The surface our nanobody covers is mostly helical: a patch of small and hydrophobic residues, with a serine and a threonine at one end and positive charges at the other. It belongs to an anti-sigma factor antagonist from Actinomycetota.

Here is the target: MDLRLDVSEQDGWSVLQVGGEIDVATAPRLREQLLKLVNDQRYSIVVDLEAVDFIDSTGLGVLIGARKRVRLHDGDVKLICTEPRIVKVFEITGLDQVFQIHPSLDDAVAG

And here is the starting nanobody: QVQLVESGGGLVQAGGSLRLSCVVSGSFFIFSDLGWYRQAPGKQRELVAAITLHGGTNYVDSVKGRFTISKDNAKKTVYLQMNSLKPEDTADYFCNLKDAIWGDENVWGQGTQVTVSS

Here is the predicted structure of the unmutated complex.
């Protein structure tokens, strides 16, 4: 299973585009990329999940831990996701109450 | 503030059974590895059984076939079913929670005493 990761920047936000499946096999690569952003003092992060086909509890835990780290510096992790199947994963775990989930990058970086 | 509360310990005759429970609060239970450890007087604390966030289990050799770890995600509870108890199982039993993904938490309960008499 391939996990695709691409980092860009917009309006002071670091944007991490993610594609493929986020599970126990691929989550370590996602965690390391998020940790690199945090270590580079990038505390305003958007994770773009529009190309994600699957995310399990391991992937959710990676996103939570990244947010916990940036919150220490008054930052945040925002999500882009419109696919109902993926949004439902956040809803059934209650994580839609933790993360801001936006329909687009422009919405996410506008605040 | 993650809290772990063990219960179910007590005095039991050799060959008997006990079921330990550990109720977890203040954490995302589903992201955690959970374990039972024990410590006899004058001994170091040792792993007894562990269950990963995905349900994989591991046991120390001395309890295999006699003890079963399980969990209930809805109740945020981990269990240790202890069968065919032996006097050498006498110890304080401790529940442990570790964040499986980032390693951010390593939390212990206060323990519950198990005493196995002959």
């Amino acid at each position: 299973m391939d996990l695709r990761l691409d980092v860009s920047e917009q309006d002071g936000w670091s944007v991490l585009q993610v594609g493929g499946e986020i599970d126990v096999a691929t989550a370590p690569r996602l965690r390391e990329q998020l940790l690199k952003l945090v270590n580079d003092q990038r505390y305003s992060i958007v994770v773009d999940l529009e190309a994600v086909d699957f995310i399990d509890s391991t992937g959710l835990g990676v996103l939570i831990g990244a947010r916990k780290r940036v919150r220490l510096h008054d930052g945040d992790v925002k999500l882009i996701c419109t696919e109902p199947r993926i949004v439902k994963v956040f809803e059934i775990t209650g994580l839609d109450q933790v993360f801001q989930i936006h329909p687009s990058l422009d919405d996410a970086v506008a605040g | 503030q993650v809290q772990l509360v063990e219960s179910g310990g007590g005095l039991v005759q050799a060959g008997g059974s006990l079921r330990l429970s550990c109720v977890v609060s203040g954490s995302f239970f589903i992201f955690s590895d959970l374990g039972w450890y024990r410590q006899a007087p004058g001994k170091q604390r040792e792993l007894v059984a562990a269950i990963t966030l995905h349900g994989g289990t591991n046991y120390v050799d001395s309890v295999k076939g006699r003890f079963t770890i399980s969990k209930d995600n809805a109740k945020k509870t981990v269990y240790l079913q202890m069968n065919s108890l032996k006097p050498e199982d006498t110890a304080d039993y401790f529940c442990n929670l570790k964040d499986a993904i980032w390693g951010d938490e390593n939390v212990w309960g206060q323990g519950t005493q198990v005493t196995v008499s002959s």

Every structure and change in binding comes from a computer prediction, not a measurement. Numbering is sequential along each chain, with no antibody scheme.

At the outset, the nanobody reaches the target through F28 and F31 in CDR1, H54 in CDR2, and I101, W102 and D104 in CDR3. Each round mutates the best design so far, which we'll call the reference.

Round one is F28M, in CDR1, where the phenylalanine rests against the target's I64 and L95. The predicted call: no real difference. Methionine makes no lasting contact, while the binder's E105 gains a salt bridge to target K68, perhaps offsetting the loss. We keep the starting design.

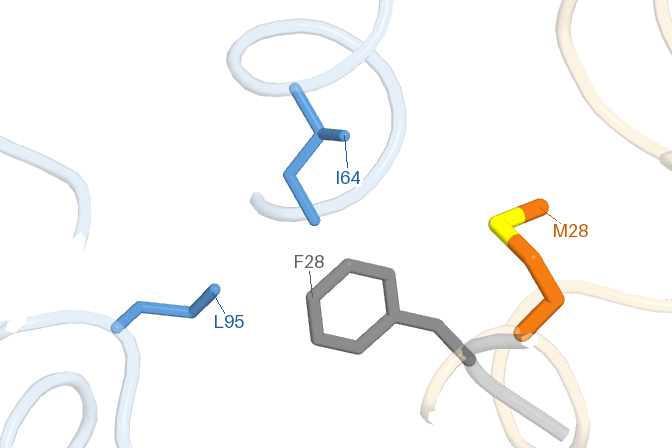
F28M beside target I64 and L95, with the old side chain gray, the new one orange and target residues blue. Here and below, any dashes link polar atoms that lie close in one sampled model; the discussion ignores those that don't recur across predictions.

Round two combines F31L, L34V, L53I and W102Y. F31 lies on target S57, L60 and G61; L34 has no steady contact; L53 grazes target S57 and T58. W102 spans target R31, V62, G65, A66 and R69, and hydrogen-bonds to the backbone of G61 and V62. Together, these mutations make for a worse predicted binder. No reliable pose emerges, and although shrinking two aromatic side chains may matter, we can't single out a cause.

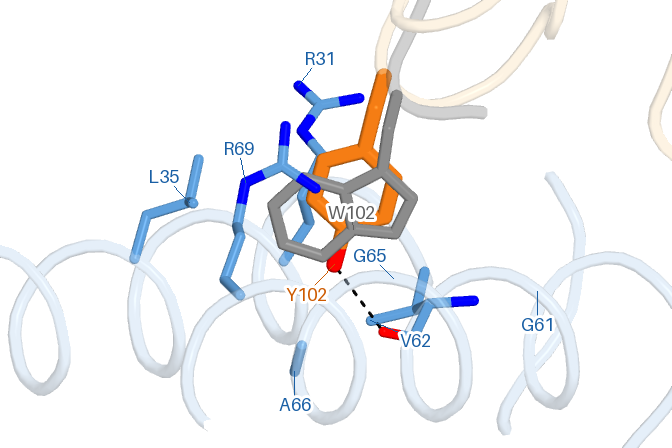
W102Y among target R31, L35, G61, V62, G65, A66 and R69.

Round three is I101M, in CDR3. The isoleucine sits against target T58, G61 and V62, with a backbone hydrogen bond to target R31. This variant is predicted to associate less readily than the reference. Its placement is uncertain, but flexible methionine may fit less snugly than branched isoleucine.

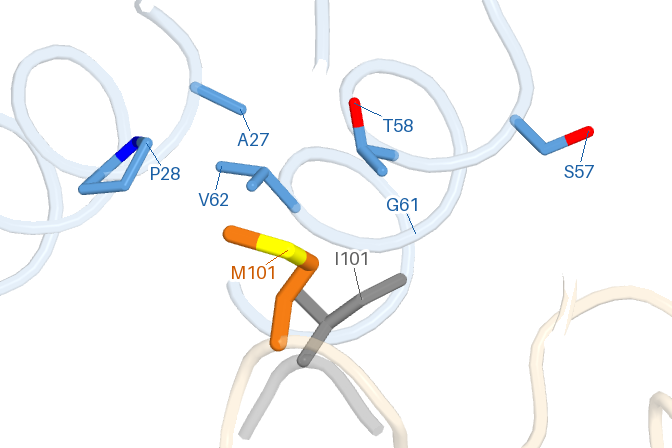
I101M near target A27, P28, S57, T58, G61 and V62.

Round four, W102M, replaces the ring lying across target V62, G65 and A66. In this variant, the modelled interaction is weakened. We get no trustworthy contacts, though a likely reason is that methionine has neither tryptophan's flat face nor its hydrogen-bonding ring NH.

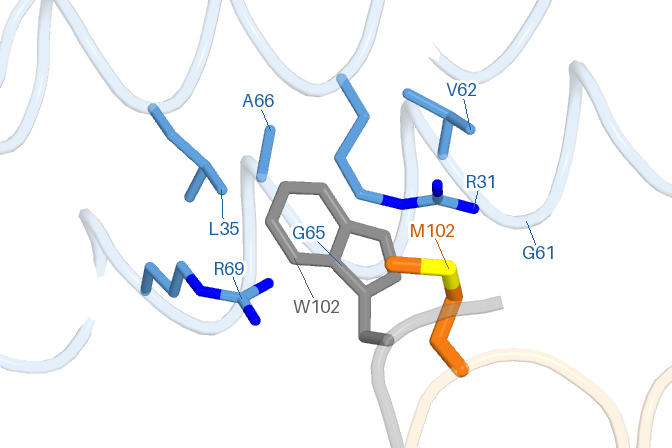
W102M among target R31, L35, G61, V62, G65, A66 and R69.

Round five, D99E, lengthens a CDR3 acid that has no steady contact with the target. Following this mutation, the complex is predicted to be more stable. Glutamate finds no partner either, but the binder's I30 now meets target T93, and its F28 leaves target L95. The loops may be settling differently, though the contacts don't really explain the gain. D99E joins the reference.

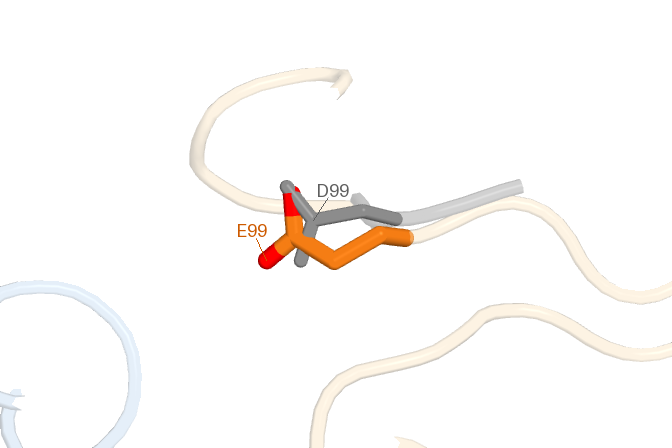
D99E, with no target residue close enough to draw.

Round six is F31P. In our new reference, this CDR1 phenylalanine covers target L60, G61 and I64. The mutation greatly worsens predicted binding, and the nanobody can't be placed with confidence. Proline removes the aromatic ring and constrains the backbone, and either could be responsible.

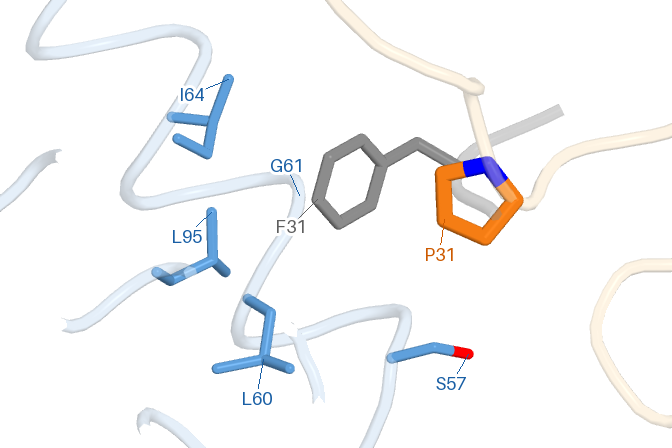
F31P, laid onto the earlier design's pose, with target S57, L60, G61, I64 and L95.

Round seven brings S27A, I30L and F31W in CDR1, and H54V in CDR2. S27 has no regular partner, I30 touches target T93, F31 covers target L60, G61 and I64, and H54 hydrogen-bonds to target T58. The computed call: better.

Now L30 makes a backbone hydrogen bond with target S57, W31 lies over target S57, L60 and G61, and V54 trades the hydrogen bond for hydrophobic contact with target V24. A27 stays free. A broader ring plausibly suits the space above a glycine, but the credit belongs to the set, and all four carry forward.

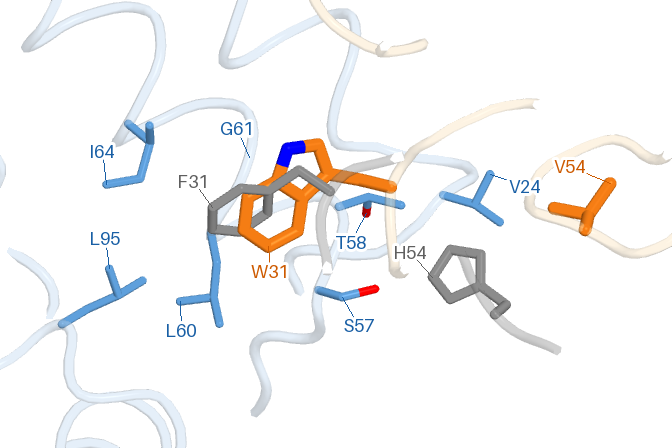
F31W and H54V with target V24, S57, T58, L60, G61, I64 and L95.

Round eight is W102F. The tryptophan by now reaches target L35 too, and still hydrogen-bonds to the target backbone at G61 and V62. Against the target, phenylalanine makes for a far worse predicted binder. There is no dependable pose, but aromatic character alone seems insufficient: this ring is smaller and has no NH to donate.

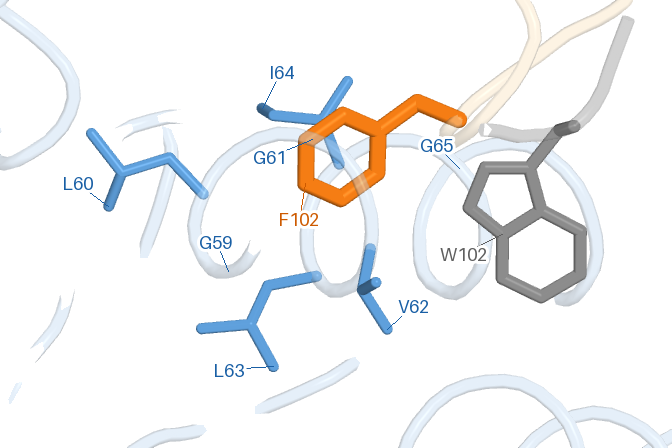
W102F, laid onto the earlier design's pose, with target residues G59 through G65.

Round nine, E105W, changes a CDR3 glutamate that only brushes target K68. The variant is expected to associate far less readily than the reference. Its position is unresolved, and so slight a contact hardly explains the drop. Perhaps the charge helps at a distance, or the bulky ring disturbs the loop.

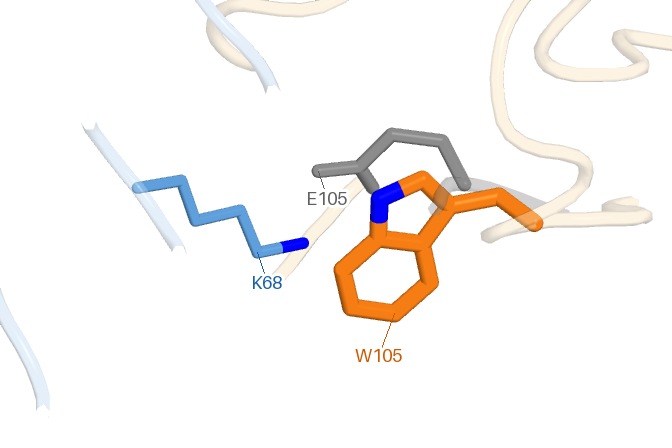
E105W beside target K68.

Round ten is I101T, at the isoleucine nestled against target T58, G61 and V62. Here the modelled interaction is greatly weakened. Threonine keeps only the V62 contact, and the backbone hydrogen bond to target R31 disappears. It branches as isoleucine does, but is probably too small and polar for this spot.

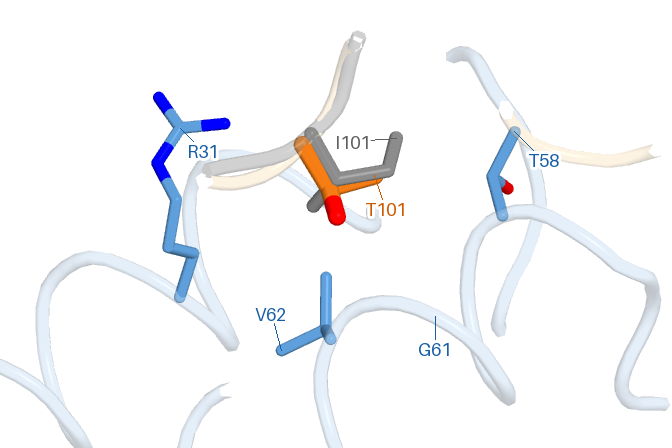
I101T with target R31, T58, G61 and V62.

Round eleven, W31Q, replaces the CDR1 ring over target S57, L60 and G61. Following this mutation, the computed complex is far less stable. Glutamine touches only G61, which suggests that a slim polar chain can't cover this patch as an aromatic face does.

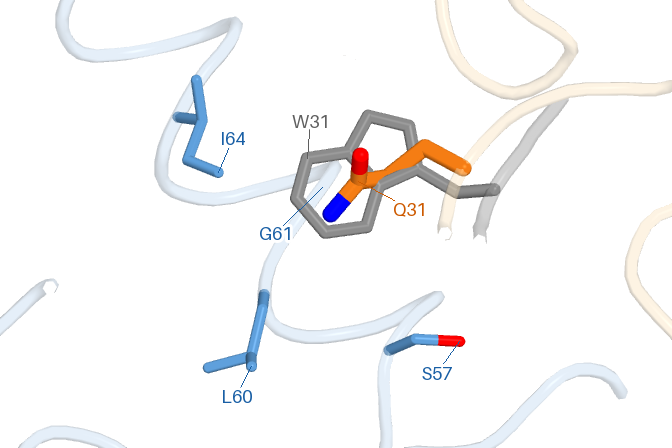
W31Q with target S57, L60, G61 and I64.

For round twelve, consider D104W, at a CDR3 aspartate that forms a salt bridge with target R69. It sharply worsens predicted binding, and no convincing arrangement of the pair appears. Presumably a large neutral ring is a poor substitute for a small acid beside these positive charges.

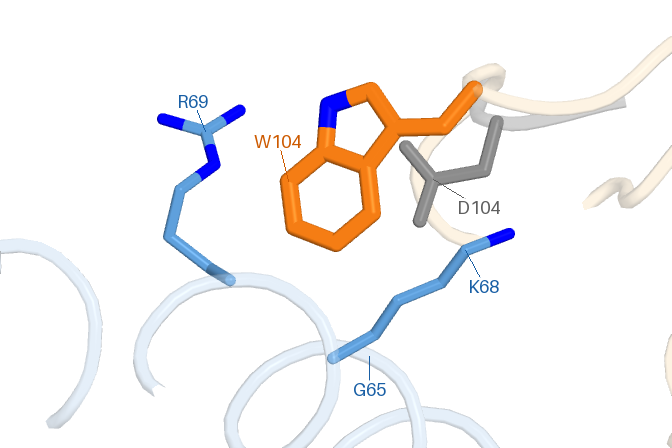
D104W near target G65, K68 and R69.

Round thirteen combines L30G, L53T, D104E and E105D. L30 has its backbone bond to target S57, and D104 its salt bridge to target R69, while L53 and E105 just skim target T58 and K68, respectively. The predicted call: far worse. The pose is in doubt, although both acids keep their charge. Their altered reach could matter, as could a loop loosened by glycine, but we can't separate the four effects.

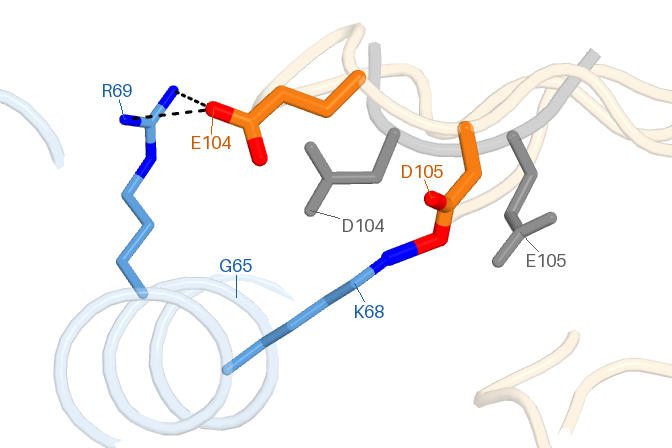
D104E and E105D near target G65, K68 and R69.

Round fourteen returns to F28M, in a reference where this CDR1 phenylalanine has no steady hold on the target. The mutation makes for a far better predicted binder, and we carry it forward. Methionine has no steady contact either, so direct contacts don't explain the gain. The same mutation was neutral in round one, so its effect appears to depend on the changes made since.

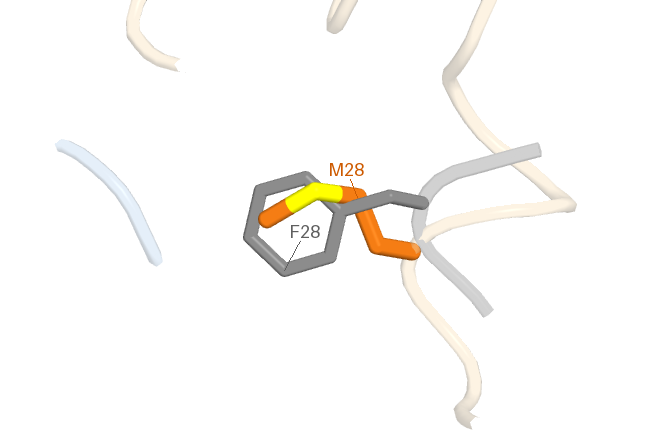
F28M, with no target residue near enough to show.

Round fifteen brings A27D, L30W, I101L and D104R. The binder's A27 grazes target T93, and L30 bonds through the backbone to target S57. I101 sits on target T58, G61 and V62, and D104 now pairs with both target K68 and R69. This variant is predicted to associate much less readily than the reference, and it finds no clear pose. Arginine facing two positive charges is a natural suspect, though the other three mutations may contribute.

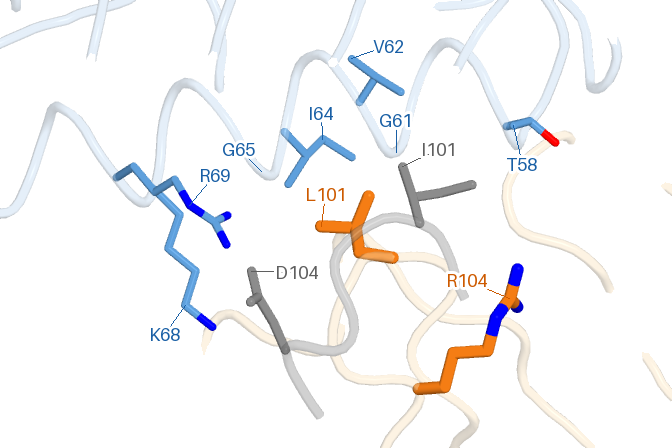
I101L and D104R with target T58, G61, V62, I64, G65, K68 and R69.

Round sixteen, D104N, turns the acid bridging target K68 and R69 into an amide. In this variant, the computed interaction is severely weakened. We can't trust its contacts, but asparagine is nearly the same size and shape as aspartate, so the lost charge is the likeliest explanation.

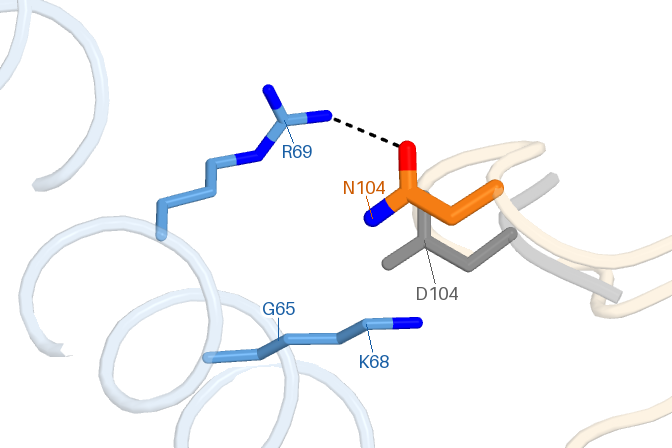
D104N near target G65, K68 and R69.

Round seventeen is L30F, at the CDR1 leucine with the backbone hydrogen bond to target S57. Following this mutation, the modelled complex is less stable. Phenylalanine leans against S57, but the hydrogen bond is gone, possibly because the ring nudges the backbone out of position. Leucine stays.

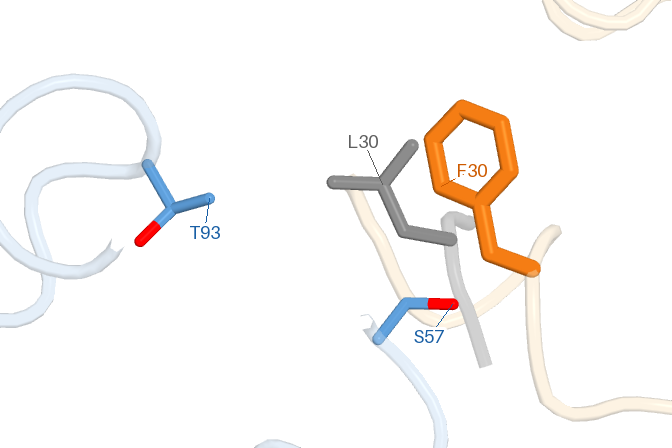
L30F with target S57 and T93.

So our best design is the one from round fourteen, carrying S27A, F28M, I30L, F31W, H54V and D99E. It is predicted to bind far better than the start, with a confidently modelled interface.

Here is its sequence: QVQLVESGGGLVQAGGSLRLSCVVSGAMFLWSDLGWYRQAPGKQRELVAAITLVGGTNYVDSVKGRFTISKDNAKKTVYLQMNSLKPEDTADYFCNLKEAIWGDENVWGQGTQVTVSS

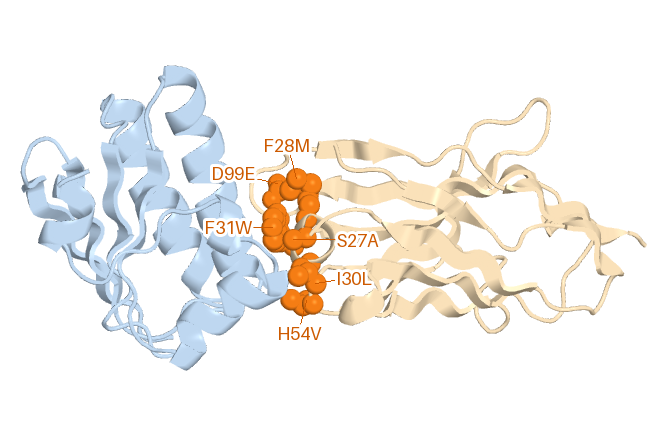
The whole final complex, with the target pale blue, the binder pale orange and the side chains that differ from the start as orange spheres.

What does this target want from a binder? In CDR3, the predictions favor isoleucine at 101, against target T58, G61 and V62, and tryptophan at 102, lying across target G65 and A66 while hydrogen-bonding to the helix backbone. They also favor aspartate at 104, paired with target K68 and R69, and glutamate at 105, which in the best design forms its own salt bridge to K68.

In the other loops, they favor a broad aromatic at binder position 31, where tryptophan ends up covering target L60, G61, I64 and L95. Leucine at 30, with its backbone bond to target S57, and valine at 54, against target V24, belong to the same favored combination. Glutamate at 99 and, in this background, methionine at 28 help without steady contacts of their own.

The predictions steer us away from smaller replacements for W102, methionine or threonine at 101, proline or glutamine at 31, phenylalanine at 30, and giving up the acids that face the target's lysine and arginine.